Mutating a Minibinder Against a YdhG-like Domain

The target is a YdhG-like domain-containing protein from Parvibaculaceae, and the sequence shown may be one domain of it: MGQQDISIESVMAEYPPKLRPTINKLRKLVREVAKSNADVGELVETLKWGQPSFLPKGPRIGTTVRMDAVSKDPVRVALYFHCQTTLVETFRELYSDTLNFEGNRAIVLDVSRPLPEAELRHCIEMALTYHKAKRTKAA

Where does the binder sit? Mostly against two target helices, one running through T86, E89, E93 and L94, the other from H122 through M126 and Y130 to K134. Loop residues N37, D97, R135, T136 and K137 lie at the edges, with D39 nearby. The site is mixed: acidic at E89, E93, D97, D39 and E125, greasy around L94, M126 and Y130, basic near K134 and R135.

The binder is a 68-residue minibinder, and it starts as: QKRRLSEANRQRFLDVALRSSDPGRKRWLGYSLIAWSSSAATRAFMRENARIFDLSPDEVEERLRRAR

Predicted starting complex, target first:
């Protein structure tokens, strides 16, 4: 229990109440995507900089999906991706009409609006399989 | 759950793959399109465009099988 001195549930409790449901929904979406795609394998949730963070346990499967409240504005949360990947670049090329982005690392979401779940599931899946999906079976 | 993709959506994936010079990114795009949609139209689209996504016909069939 010492390795869980700061729990994910305690971090969730510190988010503003109106953001909490959306962050929990994003966590659920990440878990659902991982469950639906056998290539992801075991998924590990941790905290990074006090932020819920997901990564496949296996080597060279995917990259981190992280989430947090974006600003003092009580209506925005974000999904964060490793800035040295082509993830957000690619998401912007695919979804510029429906998703909002910040730099080359974030999808930004307004919690007062319905989540674009299909697009988010797709982006999450691309992140969680980022490395494995690039390989040929012969390699 | 899985989304039915329009022809315009499938074309957008193809356009991104065509603009990429990185074979890994092409395969990643093809993989994600298959994983996102199992519709007959998407399956046919992937079979017709396997080479643009840097996938052999065998690799496309394997990924289609694993997606469902």
């Amino acid at each position: 229990m010492g390795q869980q001195d700061i729990s994910i549930e305690s971090v969730m409790a510190e988010y503003p109440p109106k953001l909490r449901p959306t962050i929990n929904k994003l966590r659920k979406l990440v878990r659902e995507v991982a469950k639906s795609n056998a290539d992801v394998g075991e998924l590990v949730e941790t905290l990074k900089w006090g932020q819920p963070s997901f990564l496949p346990k296996g080597p060279r499967i995917g990259t981190t999906v992280r989430m947090d409240a974006v600003s003092k504005d009580p209506v925005r949360v974000a999904l964060y991706f490793h800035c040295q990947t082509t993830l957000v670049e690619t998401f912007r090329e695919l979804y510029s009409d429906t998703l909002n982005f910040e730099g080359n690392r974030a999808i930004v979401l307004d919690v007062s609006r319905p989540l674009p779940e299909a697009e988010l599931r797709h982006c999450i899946e691309m992140a969680l399989t980022y490395h494995k999906a690039k390989r040929t079976k012969a390699a | 759950q899985k989304r039915r993709l329009s022809e315009a959506n499938r074309q957008r994936f193809l356009d991104v793959a065509l603009r990429s010079s990185d074979p890994g990114r092409k395969r990643w795009l093809g993989y994600s399109l298959i994983a996102w949609s199992s519709s007959a139209a998407t399956r046919a689209f992937m079979r017709e465009n396997a080479r643009i996504f840097d996938l052999s016909p065998d690799e496309v069939e394997e990924r289609l099988r694993r997606a469902r």

Its first two helices supply most of the contacts, and helix 4 adds a few. Each mutant below is built on the running best, the best design so far. All structures and outcomes here are computed; nobody has tested any of them at the bench.

1. Does R25K+W28L+A35K help or hurt? All three positions are on the binder's helix 2. R25 forms salt bridges with target E89 and E93 and a hydrogen bond to T90. W28 covers L87, T90, M126, Y130, A133 and K134, and bonds to the backbone of M126. A35 only grazes N37 and E125. The mutant is predicted to help, plainly, and becomes the running best. K25 keeps both salt bridges, L28 rests on just M126 and Y130, and K35 now packs against N37 and E125. Lysine's positive charge probably suits this acidic edge, though the three mutations can't be credited separately.

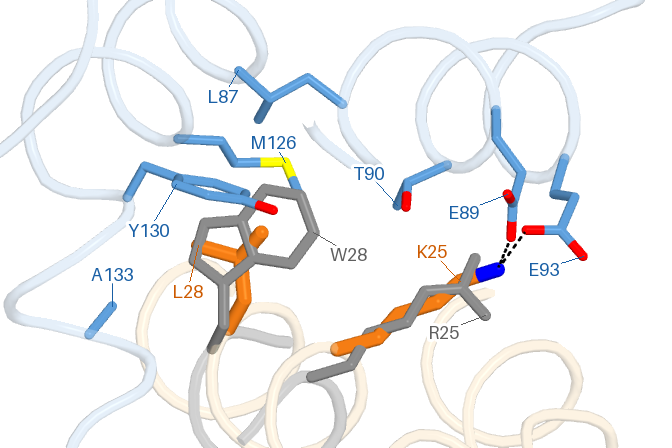
Close-up of W28L and R25K, old side chains gray, new ones orange and target residues blue, with L87, E89, T90, E93, M126, Y130 and A133 drawn. Here and below, any dashes link polar atoms that lie close in one sampled model; the description keeps to bonds found in a majority of the models.

2. Does R12F+R27M cost us anything in binding to the target? On helix 1, R12 hydrogen-bonds to the backbone of L94, packs on L94 and pairs with D97. On helix 2, R27 bonds to the backbone of K134 and lies along K134 and T136. Yes, a great deal of predicted binding is lost, and the running best stands. The model finds no placement it trusts, so there are no new contacts to read. A likely reason is that phenylalanine and methionine carry no charge and can't replace arginine's hydrogen bonds.

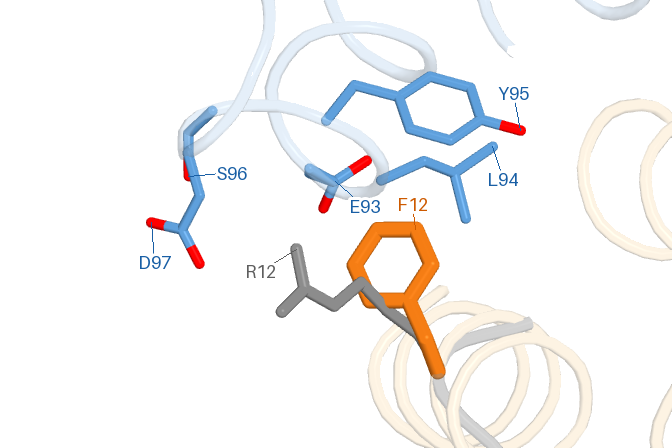
Close-up of R12F, laid onto the earlier design's pose, with target residues E93, L94, Y95, S96 and D97.

3. How should the R12K+S32A variant be ranked against the running best in binding the target? R12 has the contacts just described. S32, on helix 2, hydrogen-bonds to H122 and packs on H122 and M126. The prediction puts it far below the reference, so nothing is carried forward. Again the pose can't be trusted. Lysine keeps the charge at 12, while alanine gives up the hydroxyl at 32. That lost polar group may matter, but the pair doesn't tell us which mutation does the damage.

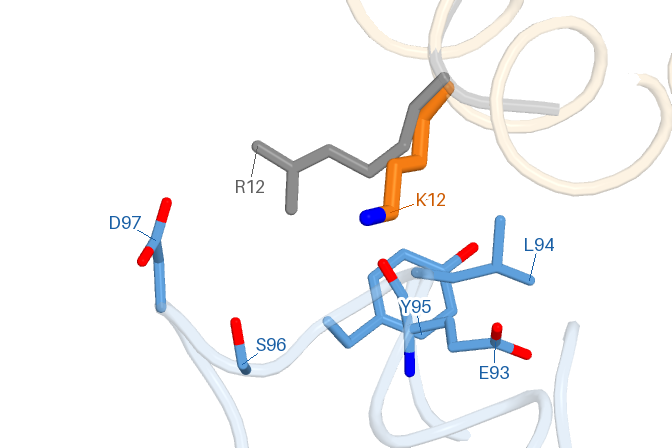
Close-up of R12K, laid onto the earlier design's pose, with target residues E93, L94, Y95, S96 and D97.

4. Does N9Q+S32T+W36I strengthen how the binder holds onto the target? N9, on helix 1, has no steady contact. S32 bonds to H122 and packs on H122 and M126, and W36, further along helix 2, packs on Y95, A118 and H122. Yes, predicted binding is plainly stronger, and all three mutations are kept. T32 holds the bond to H122 and packs on E125 and M126, while I36 touches only H122. Binder R3 picks up Y95 and A118, though R12 loses its packing on L94. Threonine plausibly suits position 32 because it keeps serine's hydroxyl and adds a little greasy surface.

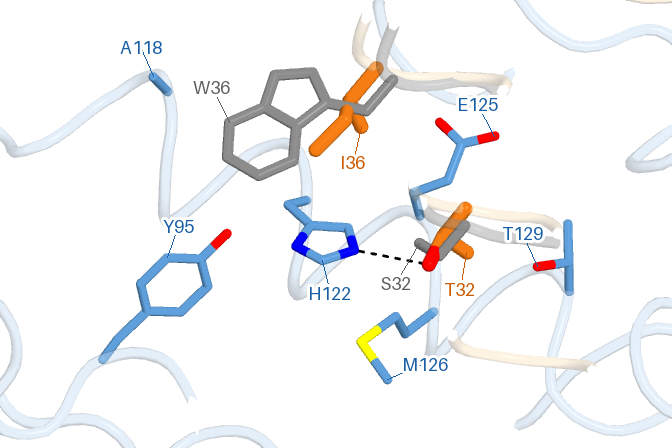
Close-up of S32T and W36I, with target residues Y95, A118, H122, E125, M126 and T129.

5. Does R43E+R63H make this binder a better binder? R43, on helix 3, makes no steady contact. R63, on helix 4, by now only brushes A133 and T136. Yes, it is predicted to be plainly better, and both mutations join the running best. Neither new residue steadily touches the target. The changes appear elsewhere: R12 packs on L94 again, F13 reaches M126, and K35 forms a salt bridge with D39, while R3 lets go of Y95 and A118. The mutated residues' own contacts don't explain the gain. Less positive charge near K134 and R135 may contribute.

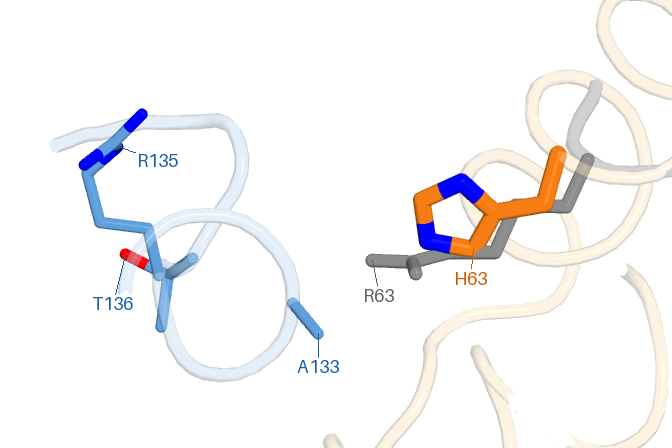
Close-up of R63H, with target residues A133, R135 and T136.

6. Does K25Y+K35E help or hurt? K25 pairs with E89 and E93 and packs on T90. K35 packs on N37 and E125 and pairs with D39. It hurts badly, according to the model, and the running best stays. The binder takes up a different pose, in which Y25 bonds to the backbone of M126 and packs on M126 and A133, while E35 merely grazes A118. Charge is the probable trouble: tyrosine can't pair with E89 and E93, and glutamate would be repelled by D39 and E125.

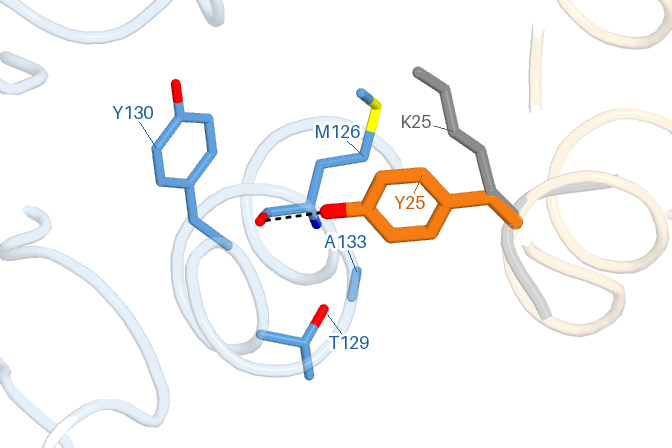
Close-up of K25Y, with the old binder laid onto the new pose and target residues M126, T129, Y130 and A133.

7. Does L5V+R27M+L28A cost us anything in binding to the target? L5, in a loop, just brushes H122. R27 now bonds to the backbone of both K134 and R135 and packs on K134 and T136. L28 packs on M126 and Y130. Yes, the predicted loss is large, and none of the three is kept. No reliable pose emerges. Alanine is probably too small to fill leucine's place on M126 and Y130, but R27M is here as well, so the blame is shared.

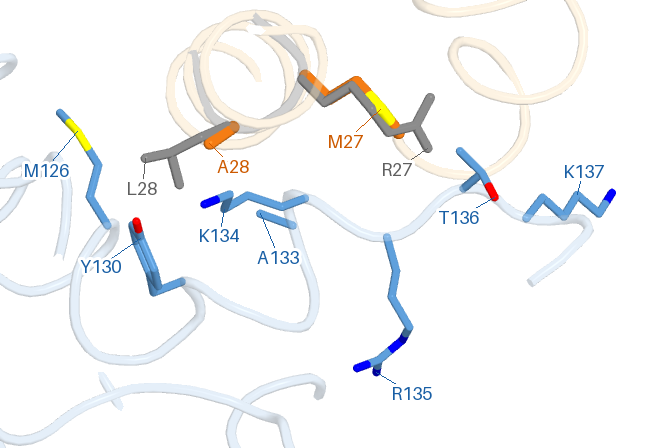
Close-up of R27M and L28A, laid onto the earlier design's pose, with target residues M126, Y130, A133, K134, R135, T136 and K137.

8. How should the L28E+T32R+K35R variant be ranked against the running best in binding the target? L28 packs on M126 and Y130, T32 on M126, and K35 on N37 and E125, with its salt bridge to D39. It ranks far below the reference by prediction, and the reference is unchanged. Once more the model settles on no pose. The likeliest problem is putting charged side chains at 28 and 32, where the binder meets greasy M126. K35R at least preserves the charge.

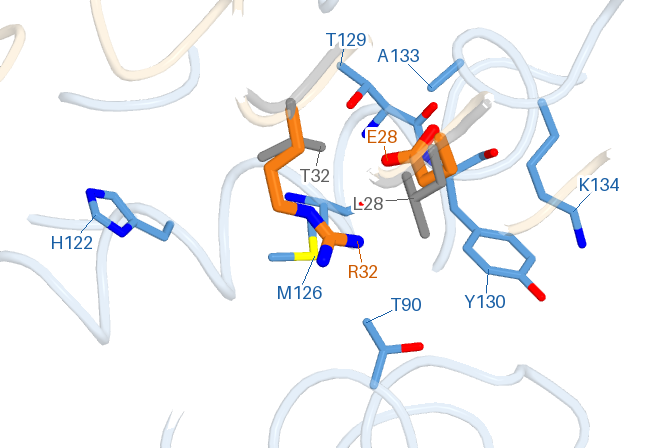
Close-up of T32R and L28E, laid onto the earlier design's pose, with target residues T90, H122, M126, T129, Y130, A133 and K134.

9. Does K25L+Y31T+I36T strengthen how the binder holds onto the target? K25 pairs with E89 and E93. Y31 hydrogen-bonds to N37 and D39 and packs on T129 and A133. I36 packs on H122 and E125. No, predicted binding gets much weaker, and the running best holds its place. The pose shifts. L25 and T31 are left with glancing touches, T36 keeps E125 but not H122, and L29 comes away from L94. Leucine has no charge to offer the two glutamates, and threonine is much smaller than tyrosine; either could plausibly contribute.

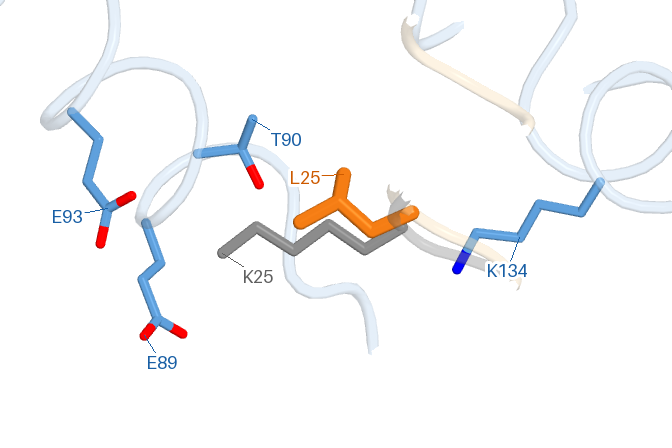
Close-up of K25L, with target residues E89, T90, E93 and K134.

10. Does V16M+R19K+K35H make this binder a better binder? V16, on helix 1, packs on E93 and L94, and R19 grazes E93. K35 packs on N37 and E125 and pairs with D39. No, it is predicted to be a worse one, by a plain margin, and the mutations are dropped. M16 keeps valine's contacts and K19 has none that last. H35 bonds to N37 but loses both E125 and D39. Histidine is mostly uncharged at neutral pH, which may be why the salt bridge goes.

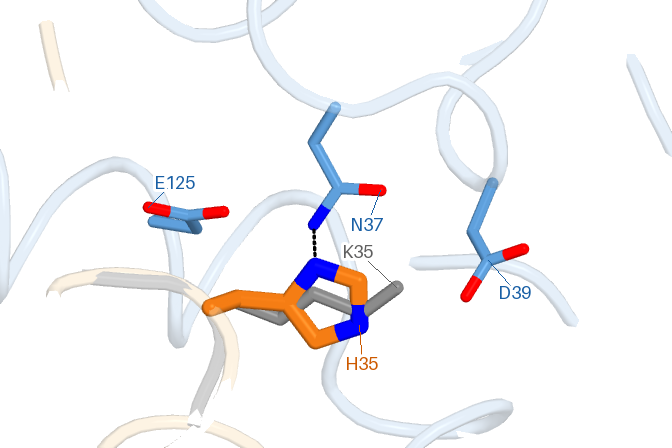
Close-up of K35H, with target residues N37, D39 and E125.

11. Does K25T+I36H+R66H help or hurt? K25 pairs with E89 and E93, I36 packs on H122 and E125, and R66, on helix 4, forms a salt bridge with D39. It hurts, and the predicted drop is large, so the running best remains. T25 bonds to T86, and H36 even adds a hydrogen bond to E125, but H66 touches nothing steadily. R19 does pair with E93. The new hydrogen bonds probably don't make up for the charge pairs lost at 25 and 66.

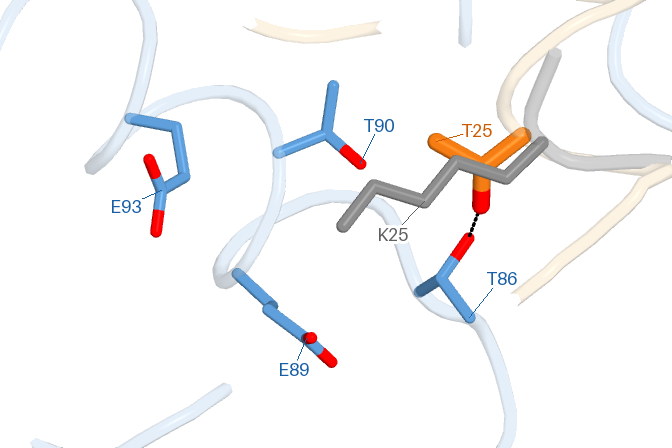
Close-up of K25T, with target residues T86, E89, T90 and E93.

12. Does V16N+R27W cost us anything in binding to the target? V16 packs on E93 and L94. R27 bonds to the backbone of K134 and R135 and packs on K134 and T136. Yes, much of the predicted binding goes, and neither mutation is carried on. There is no dependable pose to inspect. Tryptophan is large but uncharged, so it probably can't do arginine's job at 27; asparagine, more polar than valine, may also suit L94 poorly.

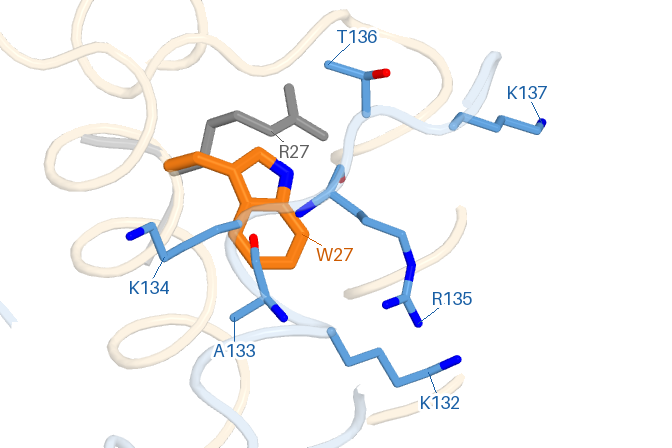
Close-up of R27W, laid onto the earlier design's pose, with target residues K132, A133, K134, R135, T136 and K137.

13. How should the R12H+D22G+E59D variant be ranked against the running best in binding the target? R12 bonds to the backbone of L94 and packs on it. D22, in a loop, skims T86. E59, on helix 4, bonds to the backbone of K137. The model ranks it far below the reference, which stays in place. The pose shifts, and all three mutated positions lose steady contact, as does K35 with D39. Histidine and aspartate are shorter than the residues they replace, so reach is a fair guess.

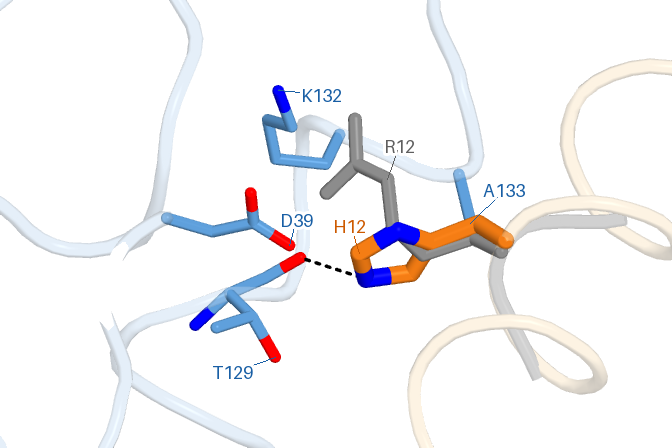
Close-up of R12H, with the old binder laid onto the new pose and target residues D39, T129, K132 and A133.

14. Does F13S+R27D+Y31R strengthen how the binder holds onto the target? F13, on helix 1, packs on L94 and M126. R27 holds the backbone of K134 and R135. Y31 bonds to N37 and D39 and packs on T129 and A133. No, predicted binding is plainly weaker, and the running best is kept. In a shifted pose, S13 barely meets L94 and H122, D27 packs on A133, and R31 bonds to T129 and packs on K132. Q9 gains Y95 and A118. Serine is probably too small and polar to replace phenylalanine on that greasy patch.

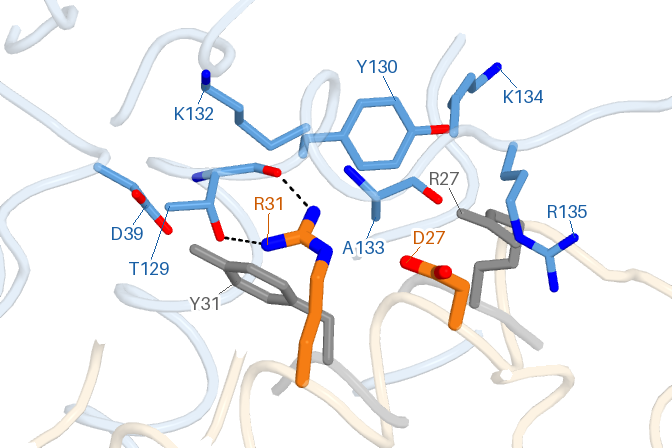
Close-up of Y31R and R27D, with target residues D39, T129, Y130, K132, A133, K134 and R135.

15. Does K25H+K35S make this binder a better binder? K25 pairs with E89 and E93, and K35 pairs with D39 while packing on N37 and E125. No, the prediction is a plainly worse one, and both lysines stay. H25 bonds to T90 and S35 to E125, so each finds a polar partner. R19 also pairs with E93, yet F13 leaves M126 and L29 leaves L94. The probable cost is positive charge, given up at two places that face acids.

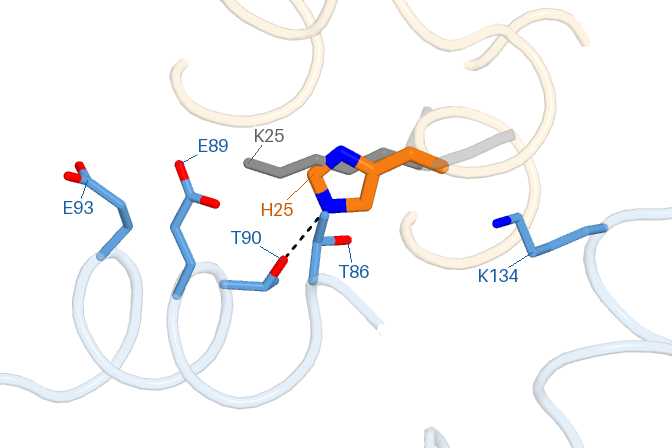
Close-up of K25H, with target residues T86, E89, T90, E93 and K134.

16. Does K2E+K25L+R27L help or hurt? K2, in a loop, has no steady contact. K25 pairs with E89 and E93, and R27 bonds to the backbone of K134 and R135. It hurts, with a large predicted fall, and the running best is untouched. The pose shifts. L25 only skims its neighbors, L27 packs on A133 and K137, and Y31 loses its bond to N37. Leucine can provide neither the charge nor the hydrogen bonds these two positions had, which is a likely reason.

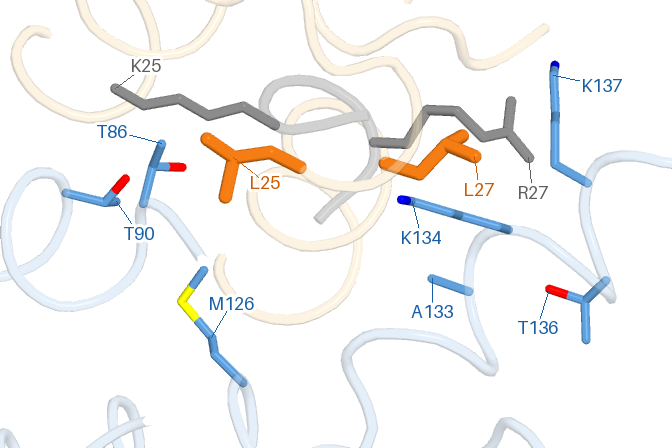
Close-up of R27L and K25L, with target residues T86, T90, M126, A133, K134, T136 and K137.

17. Does K25Q+L28W+K35R cost us anything in binding to the target? K25 pairs with E89 and E93, L28 packs on M126 and Y130, and K35 pairs with D39. Yes, some predicted binding is lost, a plain drop, and the mutations are set aside. W28 regains the broad contacts of the starting tryptophan. Q25 bonds to T90, and R35 pairs with E125 instead of D39. But F13 leaves M126, and R27 no longer packs on K134. Glutamine's missing charge is a plausible culprit; wider contact at 28 evidently doesn't rescue the set.

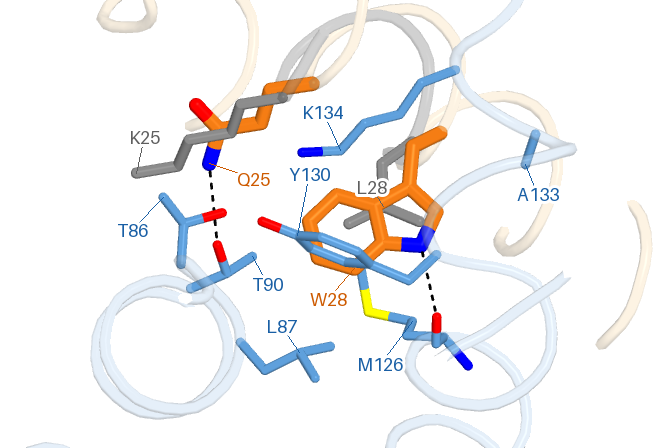
Close-up of L28W and K25Q, with target residues T86, L87, T90, M126, Y130, A133 and K134.

Which design is best overall? The one that came out of R43E+R63H, which also carries R25K, W28L, A35K, N9Q, S32T and W36I. It is predicted to bind far better than the start: QKRRLSEAQRQRFLDVALRSSDPGKKRLLGYTLIKISSSAATEAFMRENARIFDLSPDEVEEHLRRAR

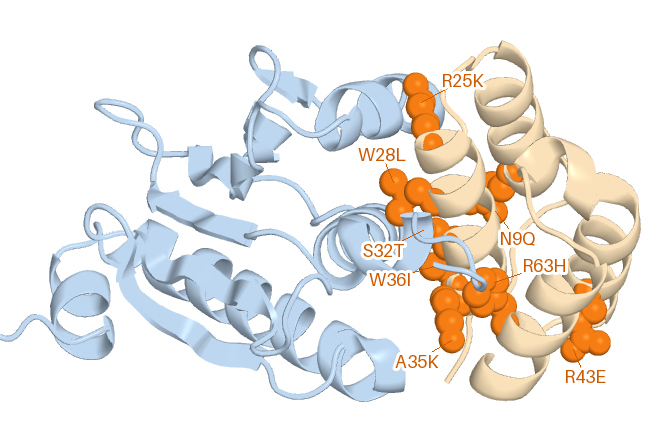
The whole final complex, target pale blue and binder pale orange, with the side chains that differ from the start as orange spheres.

What does this target want from a binder? The predictions favor positive charge where the target is acidic: lysine at 25 for E89 and E93, lysine at 35 for D39 and E125, and arginine at 66 for D39. They favor arginine at 12 and 27, where it reaches the backbone of L94 and of K134 and R135; every replacement tried at either position sits in a losing mutant. Between these anchors they favor fitted greasy side chains: F13 and V16 on helix 1, L28 over M126 and Y130, and I36 by H122 and E125. Y31 seems to need both its ring and its hydrogen bonds, and threonine suits 32.

What should be avoided? Neutral or acidic residues at 25 and 35, charge at 28, and the assumption that more contact means better binding, since leucine and isoleucine replaced tryptophans in improved designs. All of this keeps some doubt, because every mutant combined several mutations and no single one was isolated.